We begin with a 79-residue helical minibinder and its target, the protein component of ribonuclease P from Alphaproteobacteria.

Here is the starting design: EPDISDEEIRALAEKNIAETREALDEDDPERAADNRLYMIALLEIQVEDGDLDDRFLDEVERRYDELKAEYEARKAAAQ

And here is the target: MDTLKKRSEFLAVAKGGRLGRRAFVVQGLNRDSDDASRVGYTVTKKTGNSVMRSRIKRRLRAAVAELAPEDIPQKADFVLVARDSALTLPFEKIVADLKSGLSQVLDPQTPRGRGKPRRQGSQPNRNSAGNRGKSS

Modelled complex:
């Protein structure tokens, strides 16, 4: 997955959906192009010193690299903004949150802000055990 | 030169601040915190590139702090 770098590209993604996860906030925007999807990685200075921020970015890049091609929505741009928990959250949890977050942030049917799956379970119907990432 | 102007960055910050206030008005402090986090991260990239004055970032952080303080005061009065 290619990397976002330009200010205008980050600005465009700001028009898209936004969704919180335990270790990051994700924004996503469909590009409607044949090019590969792109991801921007950001970590604020309040999150940690430069060593910590570099480690966090490395963890997020590695987590994105763990995604199978079918788990990555096509024709989309994403921005990941790390939280301080990105340093300590188990790596497998970060990967799981990416799998669900990248697709959900693009889906207009996904409830904004209220549907943070890391805390509440997935849907109002809690008896459904379906985990979309696990079932595929 | 930057590929967007300081005017565009300032307009984006104002929009995000308004959205953050809206989230707090709806009693959604998690969405407000997410909005703040995204905006501060974007501004820090511009400061690191030399395209934005660090004083502007400080101003925006102060405005988010004010929103948070207003929300906290309202929440305390309503408990």
């Amino acid at each position: 997955m290619d990397t976002l770098k330009k200010r205008s590209e980050f600005l465009a993604v700001a028009k898209g959906g936004r969704l919180g996860r335990r270790a990051f906030v994700v924004q996503g925007l469909n590009r409607d192009s044949d090019d590969a999807s792109r991801v921007g990685y950001t970590v604020t200075k309040k999150t940690g010193n430069s060593v910590m921020r570099s480690r966090i970015k490395r963890r997020l890049r590695a987590a994105v690299a763990e995604l199978a091609p079918e788990d990555i929505p096509q024709k989309a741009d994403f921005v990941l903004v790390a939280r301080d928990s990105a340093l300590t959250l188990p790596f497998e949890k970060i990967v799981a949150d990416l799998k669900s977050g990248l697709s959900q942030v693009l889906d207009p049917q996904t409830p904004r802000g209220r549907g943070k799956p890391r805390r509440q379970g997935s849907q109002p119907n809690r008896n459904s055990a379906g985990n979309r990432g696990k079932s595929s | 030169e930057p590929d967007i102007s300081d005017e565009e960055i300032r307009a984006l910050a104002e929009k995000n601040i308004a959205e953050t206030r809206e989230a707090l008005d709806e009693d959604d402090p998690e969405r407000a915190a997410d909005n703040r986090l995204y905006m501060i991260a974007l501004l820090e990239i511009q400061v690191e590139d030399g395209d934005l004055d660090d004083r502007f970032l400080d101003e925006v952080e102060r405005r988010y702090d004010e929103l948070k303080a207003e929300y906290e005061a309202r929440k305390a009065a309503a408990q």

Every structure and effect we will discuss comes from computer prediction, and nothing has been measured.

The binder lays its second helix across the target's strands, with Leu37 and Ala41 against target Val81. Around them, binder Glu19, Asp34 and Asp51 form salt bridges with target Arg18, Arg83 and Arg7, respectively. The binder's opening loop and first helix meet a target helix at Arg7, Ser8 and Leu11. Each candidate makes one mutation in the best design so far and is compared with that design.

## Position 16

The first candidate, p.Asn16His in helix 1, leaves predicted affinity essentially unchanged. Asparagine has no regular partner, whereas histidine hydrogen-bonds to target Arg18. An added bond need not be an improvement, and we keep the starting design.

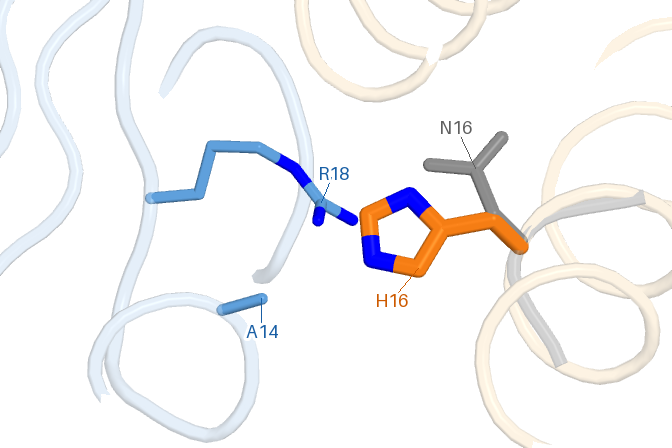
Here is p.Asn16His near target Ala14 and Arg18, with the old binder overlaid on the new pose (old side chain gray, new orange, target residues blue). The close-ups each come from a single predicted structure, whose polar contacts are dashed; the text goes by what most predictions agree on, which may be fewer bonds.

## Position 9

With p.Ile9Trp, the predicted effect is neutral. Isoleucine rests against target Arg7, while the larger tryptophan meets target Leu11 instead. That looks like an even trade, and isoleucine stays.

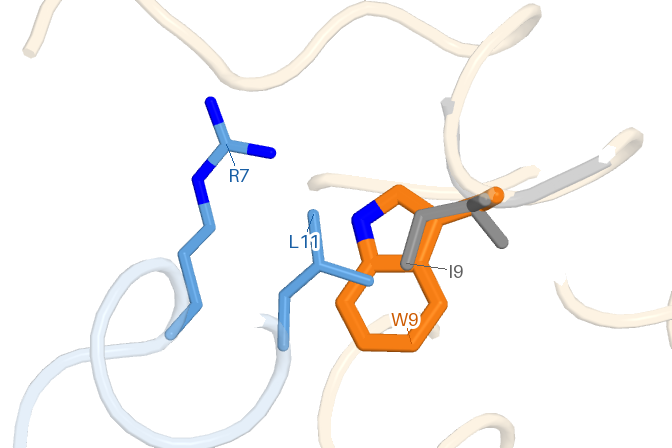
The old binder is superimposed on the p.Ile9Trp pose, beside target Arg7 and Leu11.

## Tyrosine at 44

In helix 2, p.Glu44Tyr is expected to hurt. Glutamate lies along target Thr44 and Lys45 and hydrogen-bonds to the Lys45 backbone. The tyrosine candidate cannot be placed reliably, so a poor fit for the ring is only an inference.

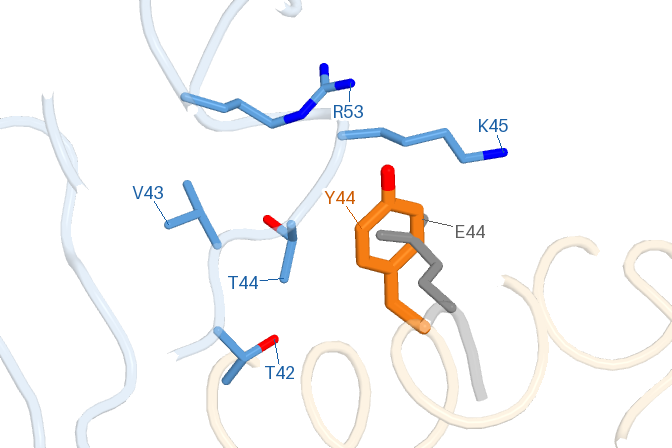
We see p.Glu44Tyr with target Thr44, Lys45 and Arg53.

## Position 37

Next, p.Leu37Ser brings a large predicted loss. Leucine covers target Val81, and small, polar serine probably cannot replace that hydrophobic contact. How this candidate would sit is uncertain.

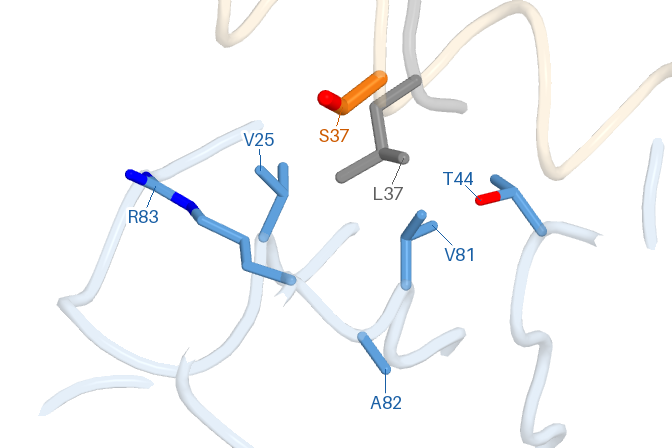
Target Val25, Val81 and Arg83 appear around p.Leu37Ser.

## Position 30

The mutation p.Glu30Ile is expected to make little difference. Glutamate touches target Lys116, and isoleucine finds no lasting partner. The contact seems dispensable, but the starting design remains our reference.

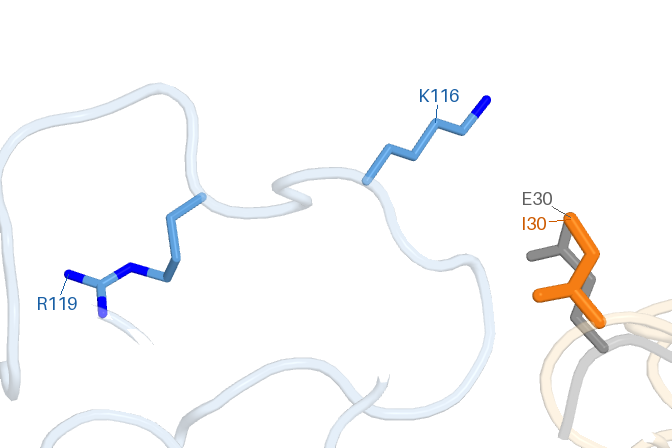
This is p.Glu30Ile with target Lys116 and Arg119.

## Valine at 44

Predicted affinity decreases sharply with p.Glu44Val. Valine's short, nonpolar side chain cannot make glutamate's hydrogen bond to the backbone of target Lys45. That may explain the loss, although there is no dependable pose to inspect.

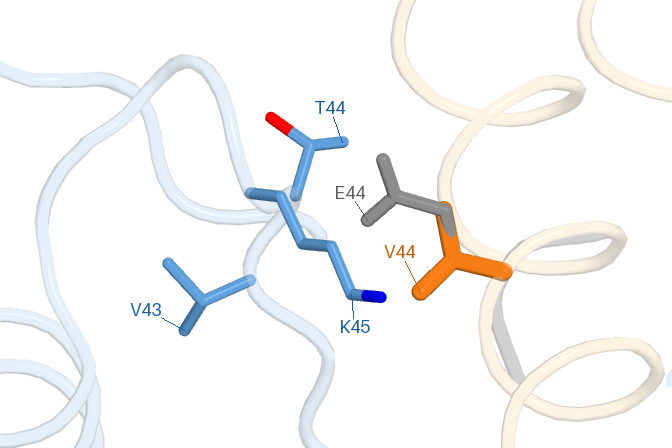
The p.Glu44Val candidate is laid onto the earlier pose, by target Val43, Thr44 and Lys45.

## Position 35

For p.Asn35Trp, predicted binding stays about level. Asparagine's hydrogen bond to target Arg18 gives way to tryptophan lying against target Arg18 and Arg112. Aromatic rings pair well with arginine, which may compensate, but the mutation is not kept.

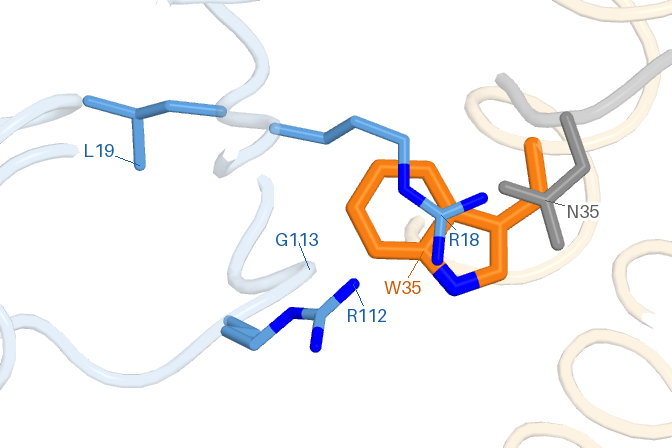
Here p.Asn35Trp is drawn with target Arg18 and Arg112.

## Position 46

The mutation p.Gln46Leu, in helix 2, is predicted to strengthen binding. Glutamine both touches and hydrogen-bonds to target Arg7, and leucine keeps the contact without the bond. Arginine has a hydrocarbon stem beneath its charged tip, which may suit a nonpolar neighbor. Although binder Ile40 loses touch with target Thr44, this becomes the best design so far, and Leu46 carries forward.

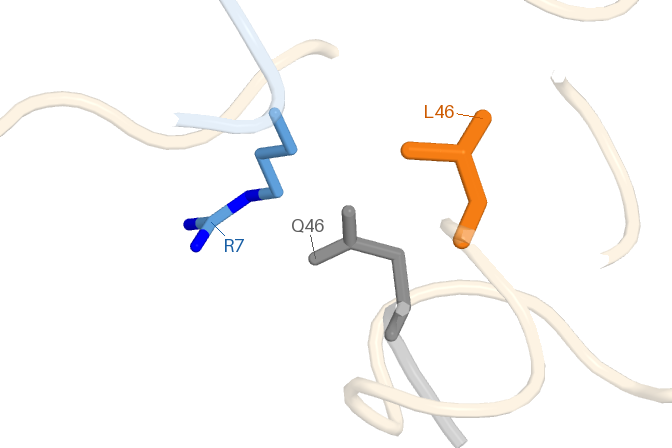
Target Arg7 is shown beside p.Gln46Leu.

## Glutamine at 12

Back in helix 1, the predicted effect of p.Leu12Gln is negative. Leucine only grazes target Leu11, Ala14 and Lys15, while glutamine settles against Leu11. A polar amide may be a poor match for this largely nonpolar patch, even with firmer contact.

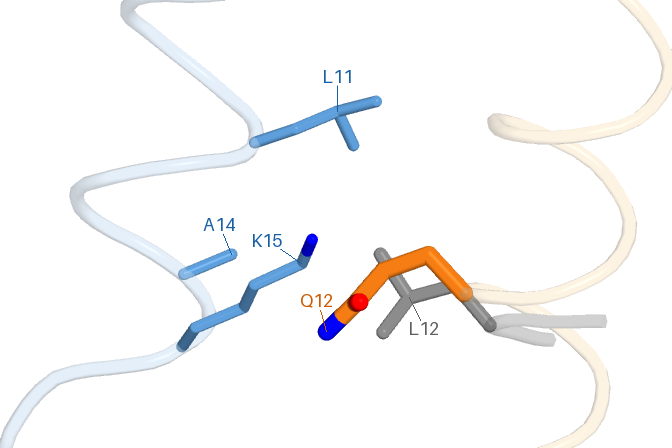
We see p.Leu12Gln near target Leu11, Ala14 and Lys15.

## Position 41

The candidate with p.Ala41Val is expected to hurt binding badly. In the best design so far, alanine touches target Val81, and valine reaches target Thr42 and Thr44 as well. The extra contacts may reflect crowding, as a branched side chain enters a space suited to a methyl group.

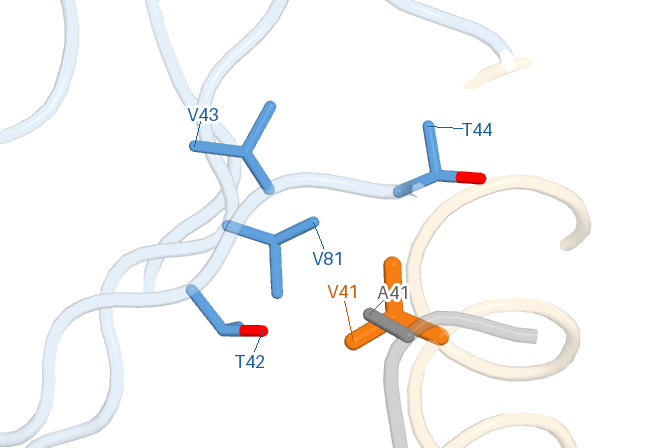
Target Thr42, Thr44 and Val81 surround p.Ala41Val.

## Position 15

With p.Lys15Trp, predicted affinity decreases steeply. Neither side chain engages the target consistently from this spot in helix 1, so direct contacts do not explain the result.

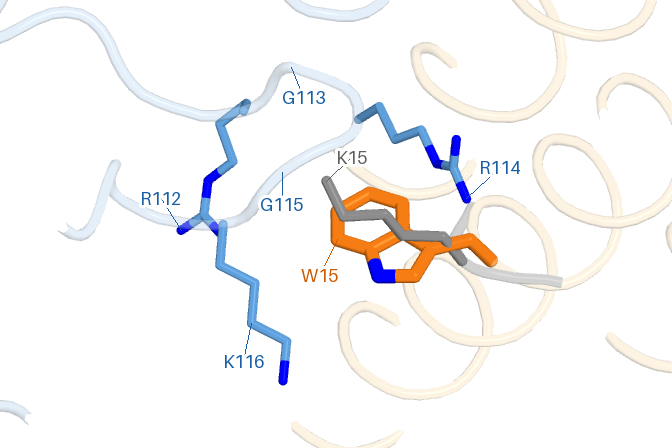
This view shows p.Lys15Trp and target Arg112 through Lys116.

## Position 34

For p.Asp34Gln, the predicted loss is large. Both residues touch target Val25, but neutral glutamine gives up the salt bridge to target Arg83. Binder Glu30 pairs with that arginine instead, apparently without making up the difference, which suggests that the placement of the charge matters.

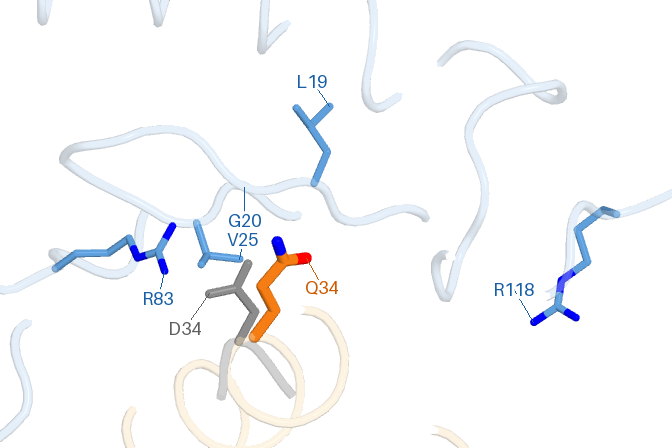
Here is p.Asp34Gln with target Val25 and Arg83.

## Position 61

In helix 3, p.Glu61Trp is predicted to weaken binding greatly. Glutamate just brushes target Lys46, whereas tryptophan presses against it, and the binder moves. Added bulk may be responsible, or the loss of an acid near a lysine that already faces binder Arg36.

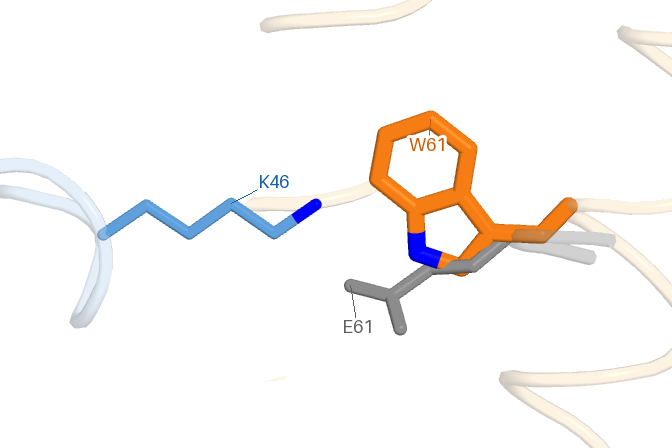
Target Lys46 is drawn next to p.Glu61Trp.

## Glutamine at 44

The predicted effect of p.Glu44Gln is strongly negative. Glutamine preserves the contact with target Thr44 and the hydrogen bond to the Lys45 backbone, but packing against Lys45 is lost and the binder repositions. Since the two side chains are similar in size, this points toward a role for the negative charge.

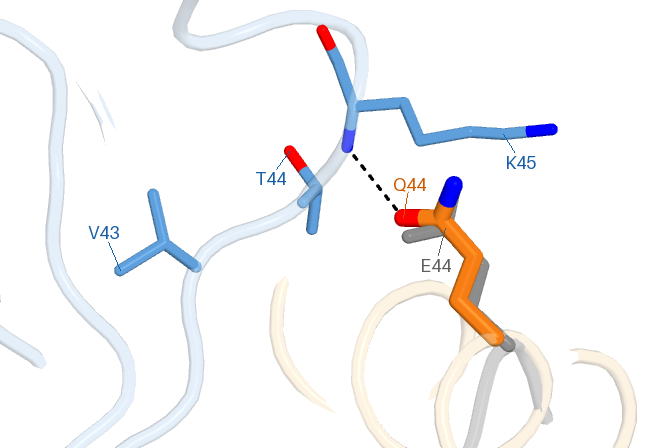
We see p.Glu44Gln alongside target Val43, Thr44 and Lys45.

## Asparagine at 12

Predicted affinity decreases with p.Leu12Asn. Leucine's light touch on target Leu11, Ala14 and Lys15 gives way to no persistent contact. The binder also shifts, and its Asp51 stops resting against target Arg7. As with glutamine, a polar group seems less suitable here than leucine.

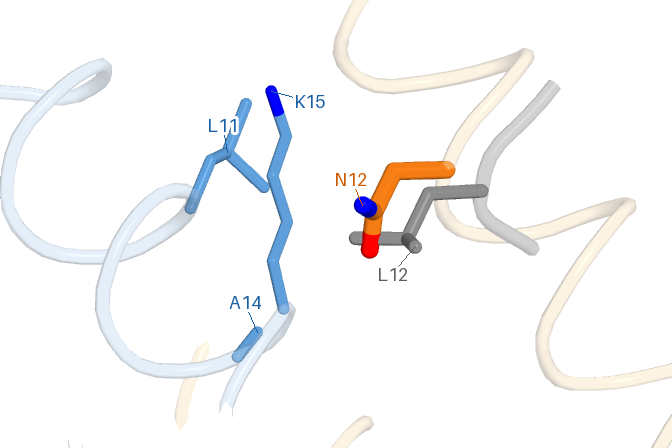
Target Leu11, Ala14 and Lys15 accompany p.Leu12Asn.

## Position 27

In the loop before helix 2, p.Asp27Pro is expected to help. Neither residue holds a contact with the target, and the salt bridge from binder Asp51 to target Arg7 disappears, so the contacts offer no explanation. Proline may stiffen the loop. We carry Pro27 forward with Leu46.

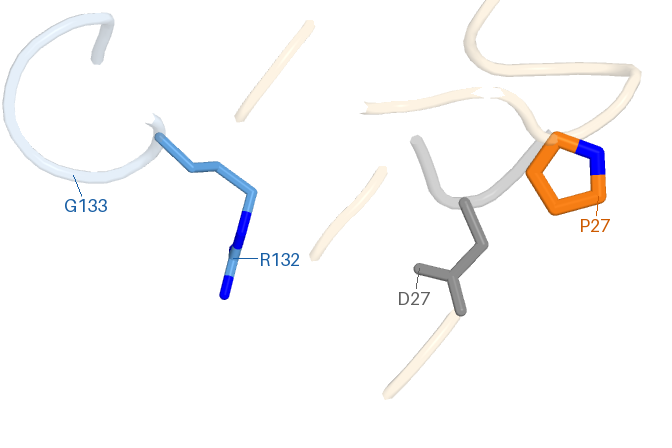
Here p.Asp27Pro appears with target Arg132 and Gly133.

## Arginine at 44

The mutation p.Glu44Arg gives a large predicted loss. Glutamate's contacts with target Thr44 and Lys45 are replaced by a hydrogen bond to the backbone of target Val43, and the binder sits differently. A positive charge plausibly fits poorly near target Lys45 and Lys46, and glutamate stays.

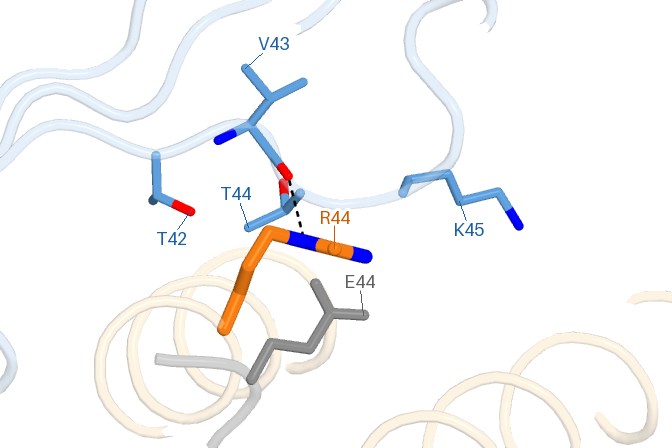
This is p.Glu44Arg beside target Thr42 through Lys45.

## Position 38

With p.Tyr38Thr, predicted affinity increases greatly. In the best design so far, tyrosine hydrogen-bonds to target Arg18 and lies against Arg18, Gln27 and Val81. Threonine drops the bond, keeps those neighbors and adds target Val25, while binder Asp51 regains its salt bridge with target Arg7. The smaller side chain may let helix 2 fit the strands more snugly, and we keep it.

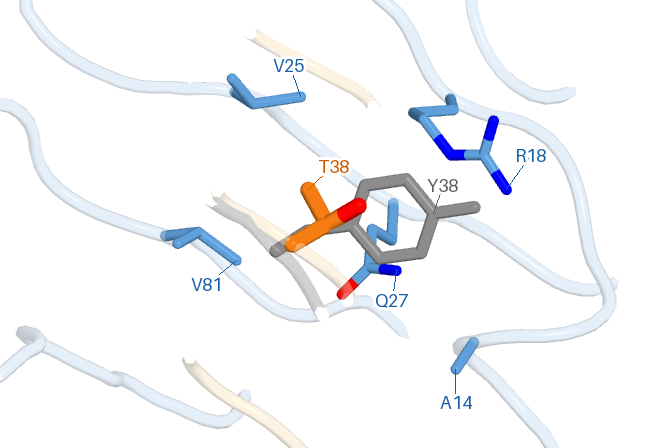
Target Arg18, Val25, Gln27 and Val81 frame p.Tyr38Thr.

## What the predictions favor

The best design overall combines p.Gln46Leu, p.Asp27Pro and p.Tyr38Thr. It shows a large predicted gain over the start, and its interface is modelled with confidence.

Its sequence is: EPDISDEEIRALAEKNIAETREALDEPDPERAADNRLTMIALLEILVEDGDLDDRFLDEVERRYDELKAEYEARKAAAQ

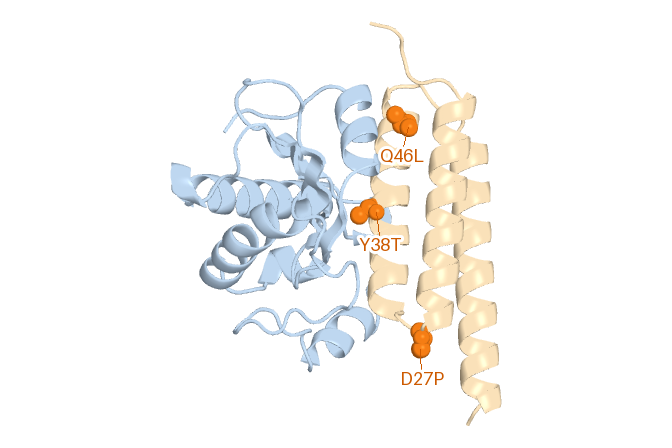
The whole final complex shows the target in pale blue, the binder in pale orange and the mutated side chains as orange spheres.

The predictions favor an interface carried by helix 2, with a close fit around target Val81: hydrophobic leucine at binder position 37, small alanine at 41 and compact threonine at 38. They favor acids on either side, with Asp34 paired to target Arg83 and Glu44 at target Lys45, where every replacement tried fares worse. Leucine is preferred at 46, against target Arg7, and at 12, near target Leu11, as is proline at loop position 27.

They disfavor removing either acid, polar residues at 12 or 37, extra bulk at 41, and tryptophan at 15 or 61. Above all, they appear to reward suitable size and well-placed charge more than additional contacts or hydrogen bonds.